User: The target is a helix-turn-helix transcriptional regulator from Nocardiaceae.

Target sequence: MSRPVRSAVQYLERNAGTRPTLTGAAAEAHLSPSRLTHLFTQEVGIPFRRYGLWVRLRAVAEHVAAGSDLTRAAVAAGFSDSAHLSRVFKRNFGLTPSALLGMTVDSDAWPTGGPTGADPA

Starting binder sequence: SNKEDMEVFLEFLEVALSKYPKSKEVEELLDQMKEVAREFIANKNPTEEDFKKAIKKLKKLFKKALKLAKKEKKEKEKEQ

This is the structural model for those sequences.
Amino acid sequence: MSRPVRSAVQYLERNAGTRPTLTGAAAEAHLSPSRLTHLFTQEVGIPFRRYGLWVRLRAVAEHVAAGSDLTRAAVAAGFSDSAHLSRVFKRNFGLTPSALLGMTVDSDAWPTGGPTGADPA
Amino acid sequence: SNKEDMEVFLEFLEVALSKYPKSKEVEELLDQMKEVAREFIANKNPTEEDFKKAIKKLKKLFKKALKLAKKEKKEKEKEQ
Repeated sequence: MSRPVRSAVQYLERNAGTRPTLTGAAAEAHLSPSRLTHLFTQEVGIPFRRYGLWVRLRAVAEHVAAGSDLTRAAVAAGFSDSAHLSRVFKRNFGLTPSALLGMTVDSDAWPTGGPTGADPA
Repeated sequence: SNKEDMEVFLEFLEVALSKYPKSKEVEELLDQMKEVAREFIANKNPTEEDFKKAIKKLKKLFKKALKLAKKEKKEKEKEQ
């Protein structure tokens, strides 16, 4: 992994909670945003924005493990709110993070959508 | 990628279980969950179907581990 790409990875990991940007990472790597995007995908194997999302999701898990509630963890990890986190998580895994974690708090069941959970098609 | 999503999902499952005692049986189920994720990540050309299958396997193992961990927690509380 080249120095510019290593710098960009470290930038993303260091700045998870402060909403890192491609422009900021490119500045630290001394590259144009376009050049960083290309080089990052080539060397890391996934797009810069996708890697940043993964770092934020991991940070949520770490904050929850340390005792934070999901709303605080989402904001601390750089999501705009817990609804944003929930949409991303549900799209990828088929349930919300609150549903998953709620099973372990004081409930034996998935906290699913209530009796009105009909999905518009 | 789906590989990074798999890693994150496993991490959330681990966090969800971390509040319960880790008996040998619960740890064995957690190890099986880790193996499911590892096999998916090692796949050179994973399909969307491969990802869905792996997620389904993880959910099934997680439900077993959680049910067991909750049962063991209740039994420990009775001893106290």

Expert: Every structure and every effect on binding discussed here is a computed prediction, not a measurement.

User: The first step changes the binder's Lys70 to Ile. Keep or toss, binding-wise?

Expert: Toss; predicted binding worsens. Lys70, in the binder's third helix, forms a salt bridge with the target's Asp108 and a hydrogen bond to the backbone of its Met103. Isoleucine's side chain can make neither and presumably offers nothing in exchange, though the variant has no reliable placement on the target.

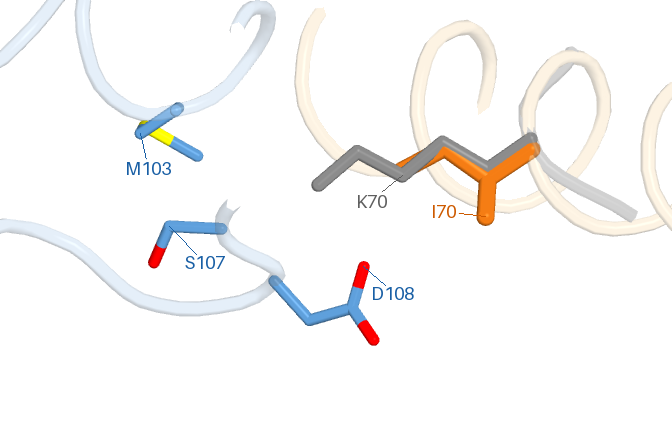
Binder Lys70 to Ile, with the old side chain in gray, the new one in orange, and target Met103, Ser107 and Asp108 in blue. Throughout, dashed lines are the polar contacts of just the one model drawn; the text goes by what most predictions agree on, which may be fewer bonds.

User: How would you describe the impact of binder Phe12 to Leu on binding?

Expert: Negative, according to the prediction. Phe12, in the first helix, rests against the target's Val60, Ala61 and Phe89. Leucine is hydrophobic too, but smaller, and may fill this patch less well than a ring does. How the variant would dock is uncertain.

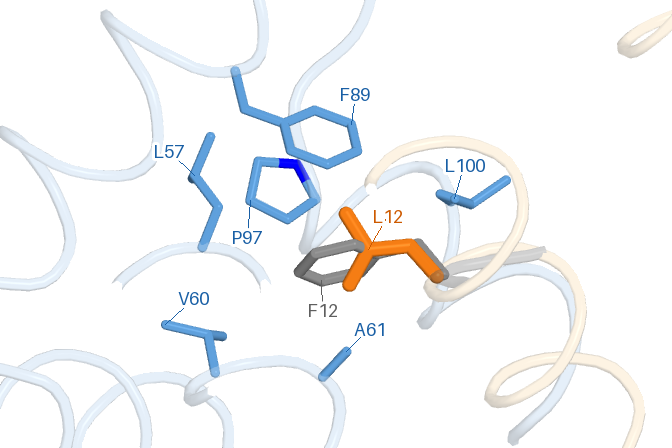
Binder Phe12 to Leu, near target Val60, Ala61 and Phe89.

User: With its Val15 changed to Trp, would the binder hold the target more firmly?

Expert: No, it is predicted to hold less firmly. Val15 lies about a turn beyond Phe12 and meets the target's Val64 and Ala65. Tryptophan may be too bulky for this meeting of helices, but there is no dependable pose to confirm a clash.

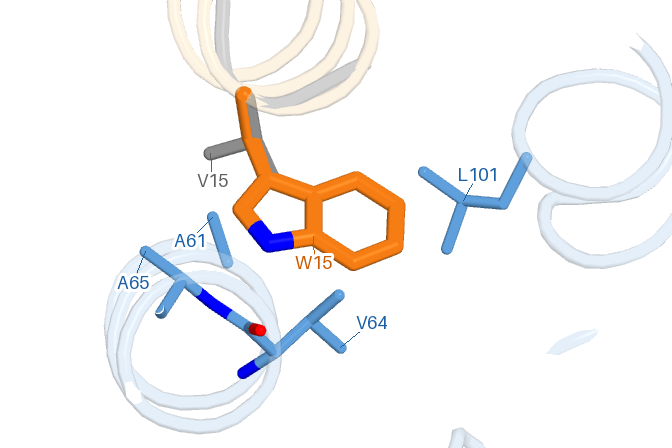
Binder Val15 to Trp, beside target Ala61, Val64 and Ala65.

User: And Val15 to Tyr in the binder: keep or toss?

Expert: Toss; binding is expected to weaken. Valine's fit against target Val64 and Ala65 gives way to an uncertain arrangement. As with tryptophan, a large ring plausibly takes more room than the site offers.

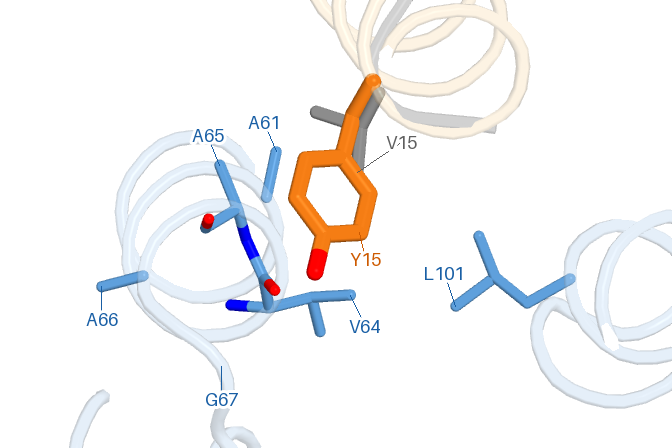
Binder Val15 to Tyr, with target Val64, Ala65, Ala66 and Gly67.

User: What impact does binder Phe12 to Ile have?

Expert: Most likely a negative one on predicted binding. Isoleucine branches close to the backbone and probably cannot span target Val60, Ala61 and Phe89 as phenylalanine does. Its own contacts are unresolved, but together with leucine it suggests that hydrophobicity alone is not enough here.

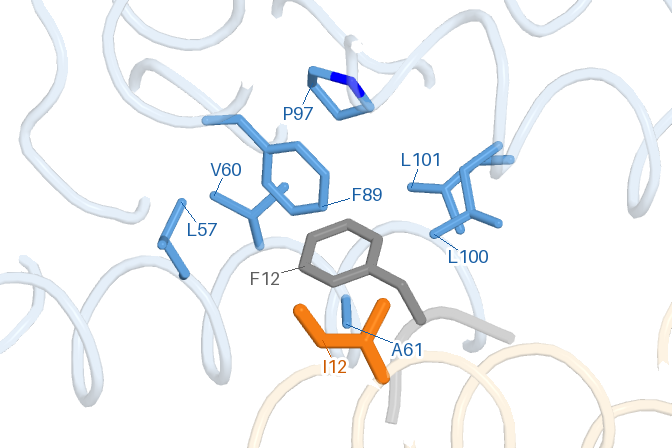
Binder Phe12 to Ile, among target Leu57, Val60, Ala61 and Phe89.

User: Would changing its Phe12 to Asn give the binder a firmer hold?

Expert: No, the computed hold is looser. Asparagine brings a short, polar amide to the nonpolar patch that the ring covers. Burying an amide without hydrogen-bond partners is costly, which may be why no convincing complex emerges.

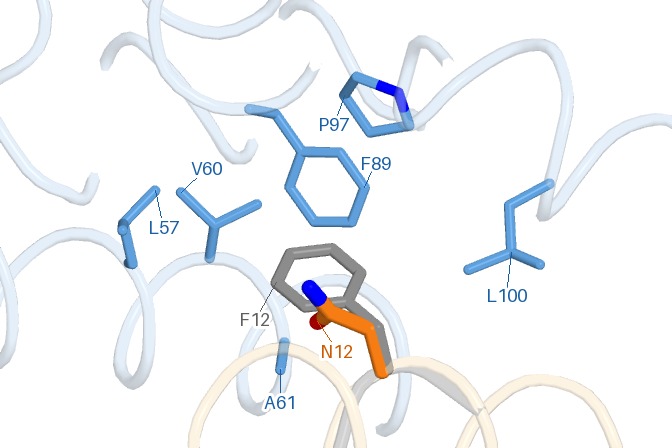
Binder Phe12 to Asn, facing target Val60, Ala61 and Phe89.

User: Back on the binder's third helix, is Lys70 to Met one to keep or toss?

Expert: Toss; modelled binding declines. Methionine is long and flexible like lysine, but lacks the charged tip that engages target Asp108 and the Met103 backbone. That loss seems to go uncompensated, although the variant's position is too uncertain to inspect.

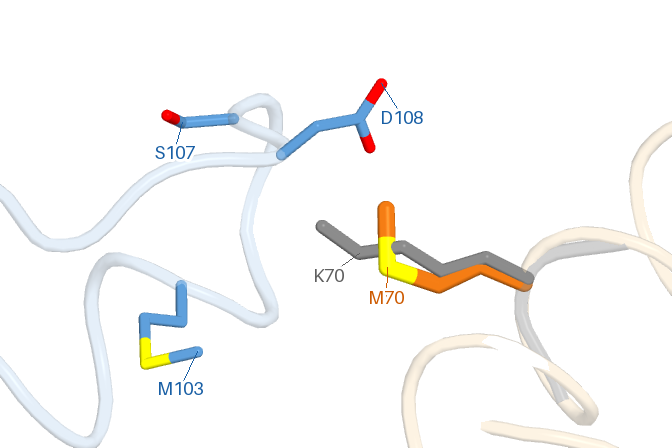
Binder Lys70 to Met, next to target Met103, Ser107 and Asp108.

User: How does binder Val15 to Met affect binding?

Expert: Negatively, the prediction says. Methionine's contacts cannot be assigned with confidence, but it is longer than the valine that nestles against target Val64 and Ala65. Even a flexible chain may be too much where a compact one fits.

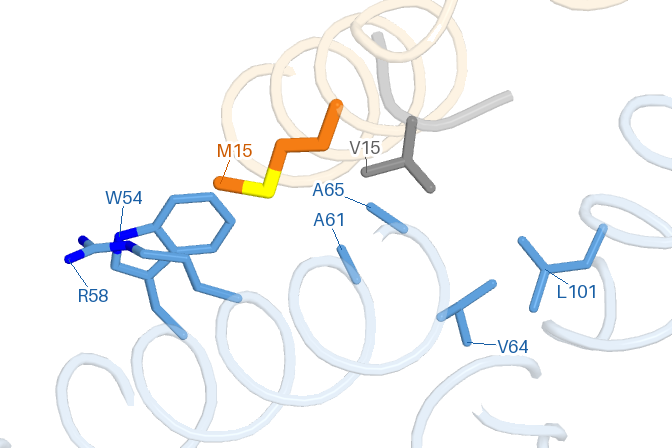
Binder Val15 to Met, with target Arg58, Ala61, Val64 and Ala65.

User: Does the binder grip more firmly with its Lys74 changed to Arg?

Expert: No, its predicted grip is about as firm as before. Neither side chain makes a lasting contact with the target from this third-helix position, and the positive charge is preserved. The substitution is not carried forward.

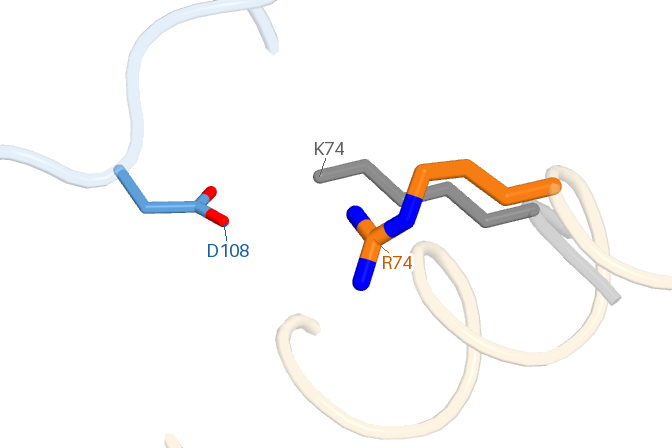
Binder Lys74 to Arg, shown with target Asp108.

User: Binder Lys19 to Thr: keep or toss?

Expert: Toss; computed binding gets worse. Lys19, in the loop after the first helix, leans on the target's Thr104. A threonine might fall short of that contact or alter the loop's shape, and without a trustworthy pose the cause stays open.

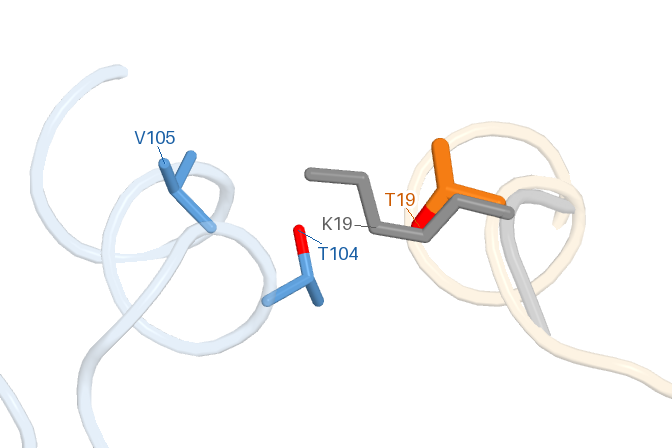
Binder Lys19 to Thr, near target Thr104 and Val105.

User: How would you describe the effect of binder Ala16 to Ser?

Expert: Unfavorable for predicted binding. Ala16, in the first helix, only grazes the target's Leu101 and Thr104, and the serine variant settles into no clear arrangement, so contacts explain little. Serine is more polar and less helix-friendly than alanine, and either property could matter.

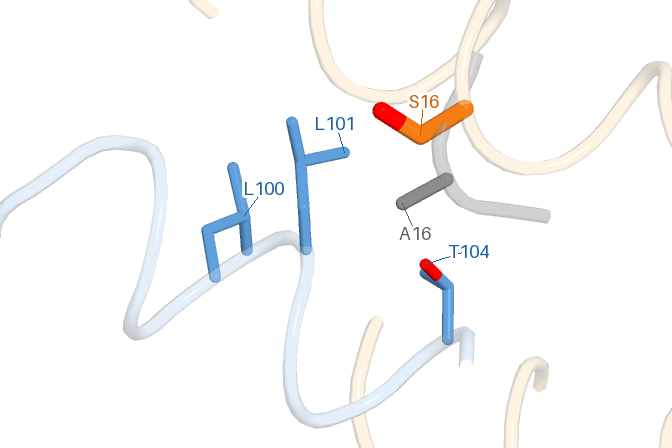
Binder Ala16 to Ser, beside target Leu100, Leu101 and Thr104.

User: Would the binder hold on more firmly with its Lys70 changed to Phe?

Expert: No, about as firmly as before, by prediction. The links to target Asp108 and Met103 disappear, but the ring settles against target Val105. That contact may supply compensation that isoleucine and methionine do not, so the charge appears dispensable. The starting sequence remains the working design.

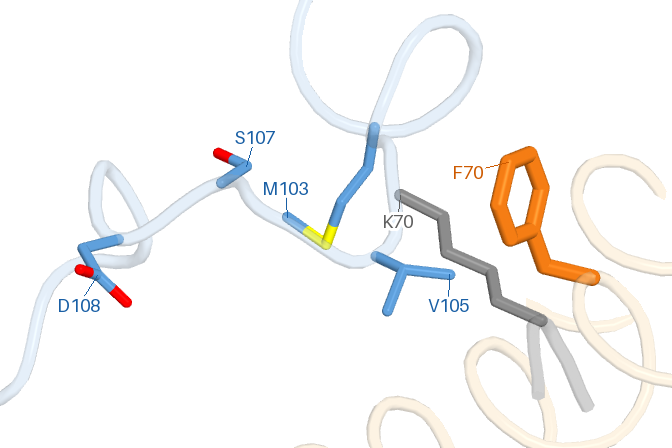
Binder Lys70 to Phe, with target Met103, Val105 and Asp108.

User: The next step is binder Glu11 to Asp. Keep or toss?

Expert: Keep; predicted binding improves greatly. Glu11, in the first helix, lies along the target's Arg58 and forms a salt bridge with it. Aspartate, one carbon shorter, retains the bridge without that packing, and the binder shifts on the target.

Binder Phe9 now reaches target Leu100, binder Phe12 reaches target Leu101, and binder Val15 reaches target Glu62. Meanwhile, binder Leu66 leaves target Met103 and Thr104, and binder Lys70 loses its hydrogen bond to the Met103 backbone. The shorter bridge plausibly seats the first helix more snugly, outweighing those losses. This becomes the working design.

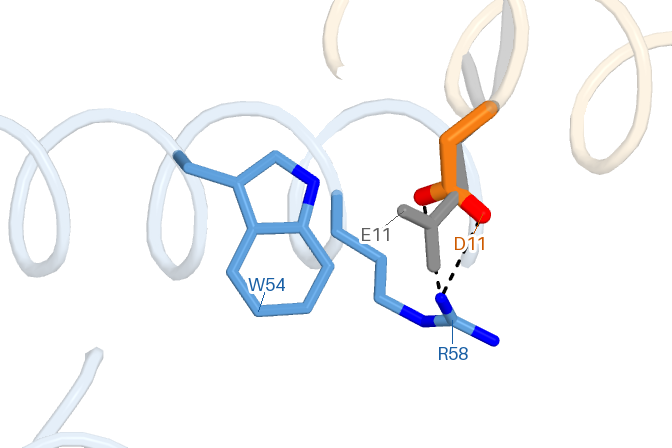
Binder Glu11 to Asp, alongside target Trp54 and Arg58.

User: What is the impact of the same substitution at another binder position, Glu4 to Asp?

Expert: Strongly negative, as modelled. In the working design, Glu4 sits early in the first helix and touches Ile46 in a target loop. With aspartate, the binder can no longer be placed reliably. Since the charge is unchanged, reach is probably what matters, and Glu4 stays.

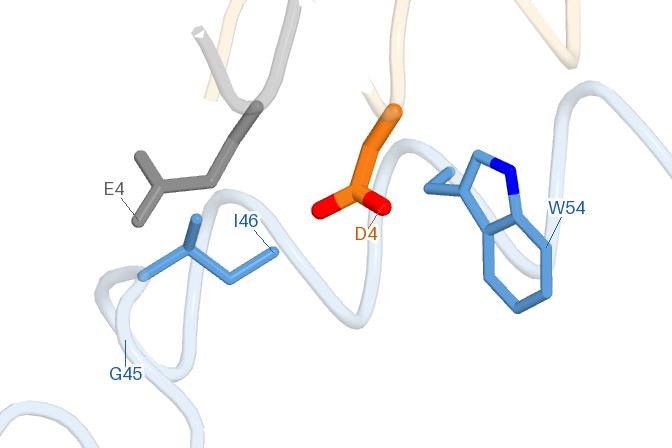
Binder Glu4 to Asp, near target Gly45, Ile46 and Trp54.

User: Would changing its Lys59 to Ala make the binder hold more firmly?

Expert: Yes, far more firmly in the prediction. In the working design, Lys59 on the third helix presses against the target's Leu95 and Leu100. Alanine only brushes them, and binder Lys63 loses a hydrogen bond to the backbone of target Ala99, so the contacts alone do not explain the gain. Perhaps it helps to remove a long, charged side chain from a hydrophobic surface. Ala59 joins Asp11 in the working design.

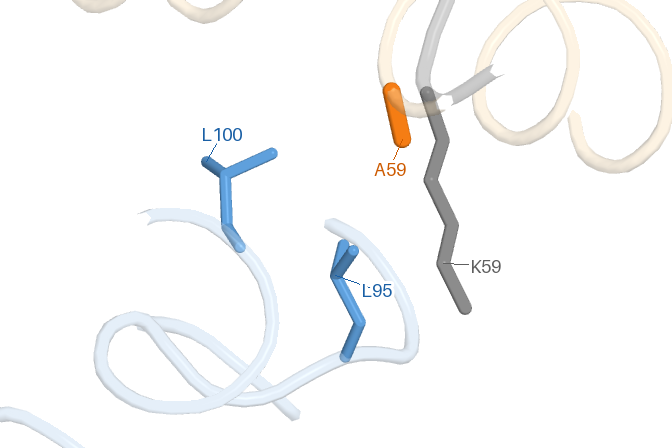
Binder Lys59 to Ala, facing target Leu95 and Leu100.

User: Then binder Ala59 to Arg: keep or toss?

Expert: Toss; expected binding falls sharply. Where alanine lightly meets target Leu95 and Leu100, arginine skims target Phe93, Gly94 and Leu95, and the binder moves. Binder Glu4 gains contact with target Trp54, including a backbone hydrogen bond, and binder Glu7 pairs with target Arg58.

However, binder Asp11 loses the hydrogen bond it makes to Trp54 in the working design, while binder Val15 and Phe62 part from target Glu62 and Leu101, respectively. Like lysine, arginine seems ill suited to this nonpolar spot, so Ala59 stays.

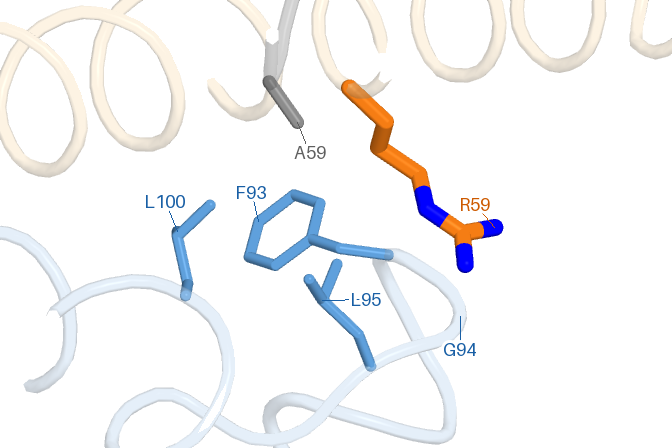
Binder Ala59 to Arg, with target Phe93, Gly94, Leu95 and Leu100.

User: How would you describe the impact of Val15 to Tyr on the current working design?

Expert: Very negative for predicted binding. Binder Val15 now lies against the target's Arg58, Ala61 and Glu62. Tyrosine keeps those neighbors and adds a hydrogen bond to Arg58, but binder Asp11 loses both its salt bridge to Arg58 and its hydrogen bond to target Trp54. The bulky ring appears to disrupt more than it adds, and valine is retained.

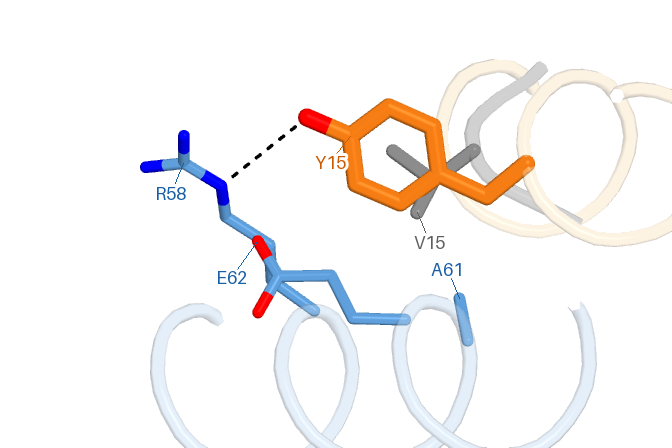
Binder Val15 to Tyr, beside target Arg58, Ala61 and Glu62.

User: With its Val8 changed to Met, would the binder hold the target more firmly?

Expert: Yes, a firmer hold is predicted. Both side chains contact the target's Trp54 and Phe93 from the first helix, and the gains appear nearby. Binder Glu4 forms a salt bridge with target Arg50, binder Asp5 meets Phe93, and binder Glu7 meets Trp54. The longer, pliable methionine may fit the aromatic rings better and let its neighbors settle in. It is carried forward.

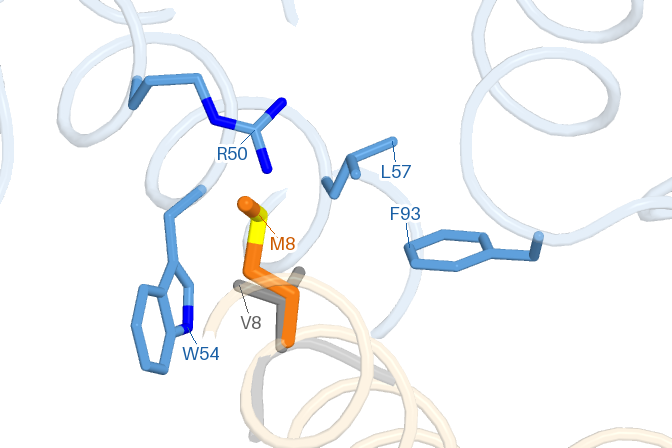
Binder Val8 to Met, among target Arg50, Trp54, Leu57 and Phe93.

User: Which design comes out best overall?

Expert: The one combining Glu11 to Asp, Lys59 to Ala and Val8 to Met. It is predicted to bind far better than the start, and its interface is modelled with confidence.

Final binder sequence: SNKEDMEMFLDFLEVALSKYPKSKEVEELLDQMKEVAREFIANKNPTEEDFKKAIKKLAKLFKKALKLAKKEKKEKEKEQ

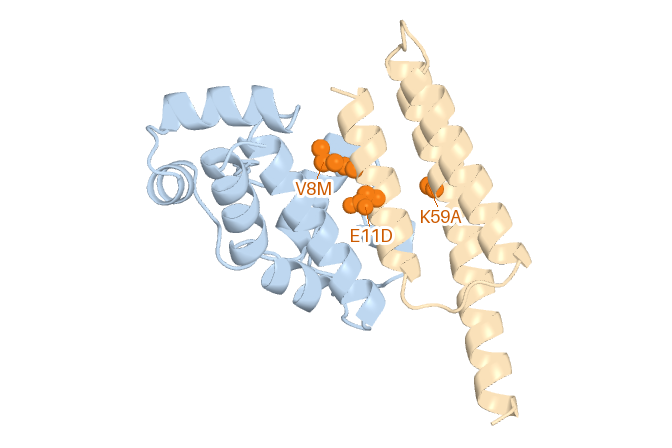
The whole final complex, with the target in pale blue, the binder in pale orange, and the substituted binder side chains Met8, Asp11 and Ala59 as orange spheres.

User: So what does this target want from a binder?

Expert: The predictions favor a first helix with a hydrophobic face and acidic edges. At its center, binder Phe12 covers target Leu57, Val60, Ala61, Phe89, Leu100 and Leu101, and its ring is preferred over Leu, Ile or Asn. Binder Met8 supplies a flexible nonpolar chain against target Trp54 and Phe93. The binder's Phe9 and Leu13, with Ile55, Phe62 and Lys63 from the third helix, extend the contact around target Phe93 and Leu100, though no substitution tests them.

At the edges, the binder's Glu4 and Asp5 pair with target Arg50, and its Asp11 engages target Arg58 and Trp54. Length matters as well as charge: the longer acid is favored at position 4 and the shorter at 11.

The predictions also favor compact side chains at binder positions 15 and 59, valine and alanine respectively. They argue against enlarging position 15, placing Lys or Arg at 59, or introducing Ser at 16 or Thr at 19. Binder position 70 lies outside the final interface, and in the starting design it tolerates Phe but fares worse with Ile or Met.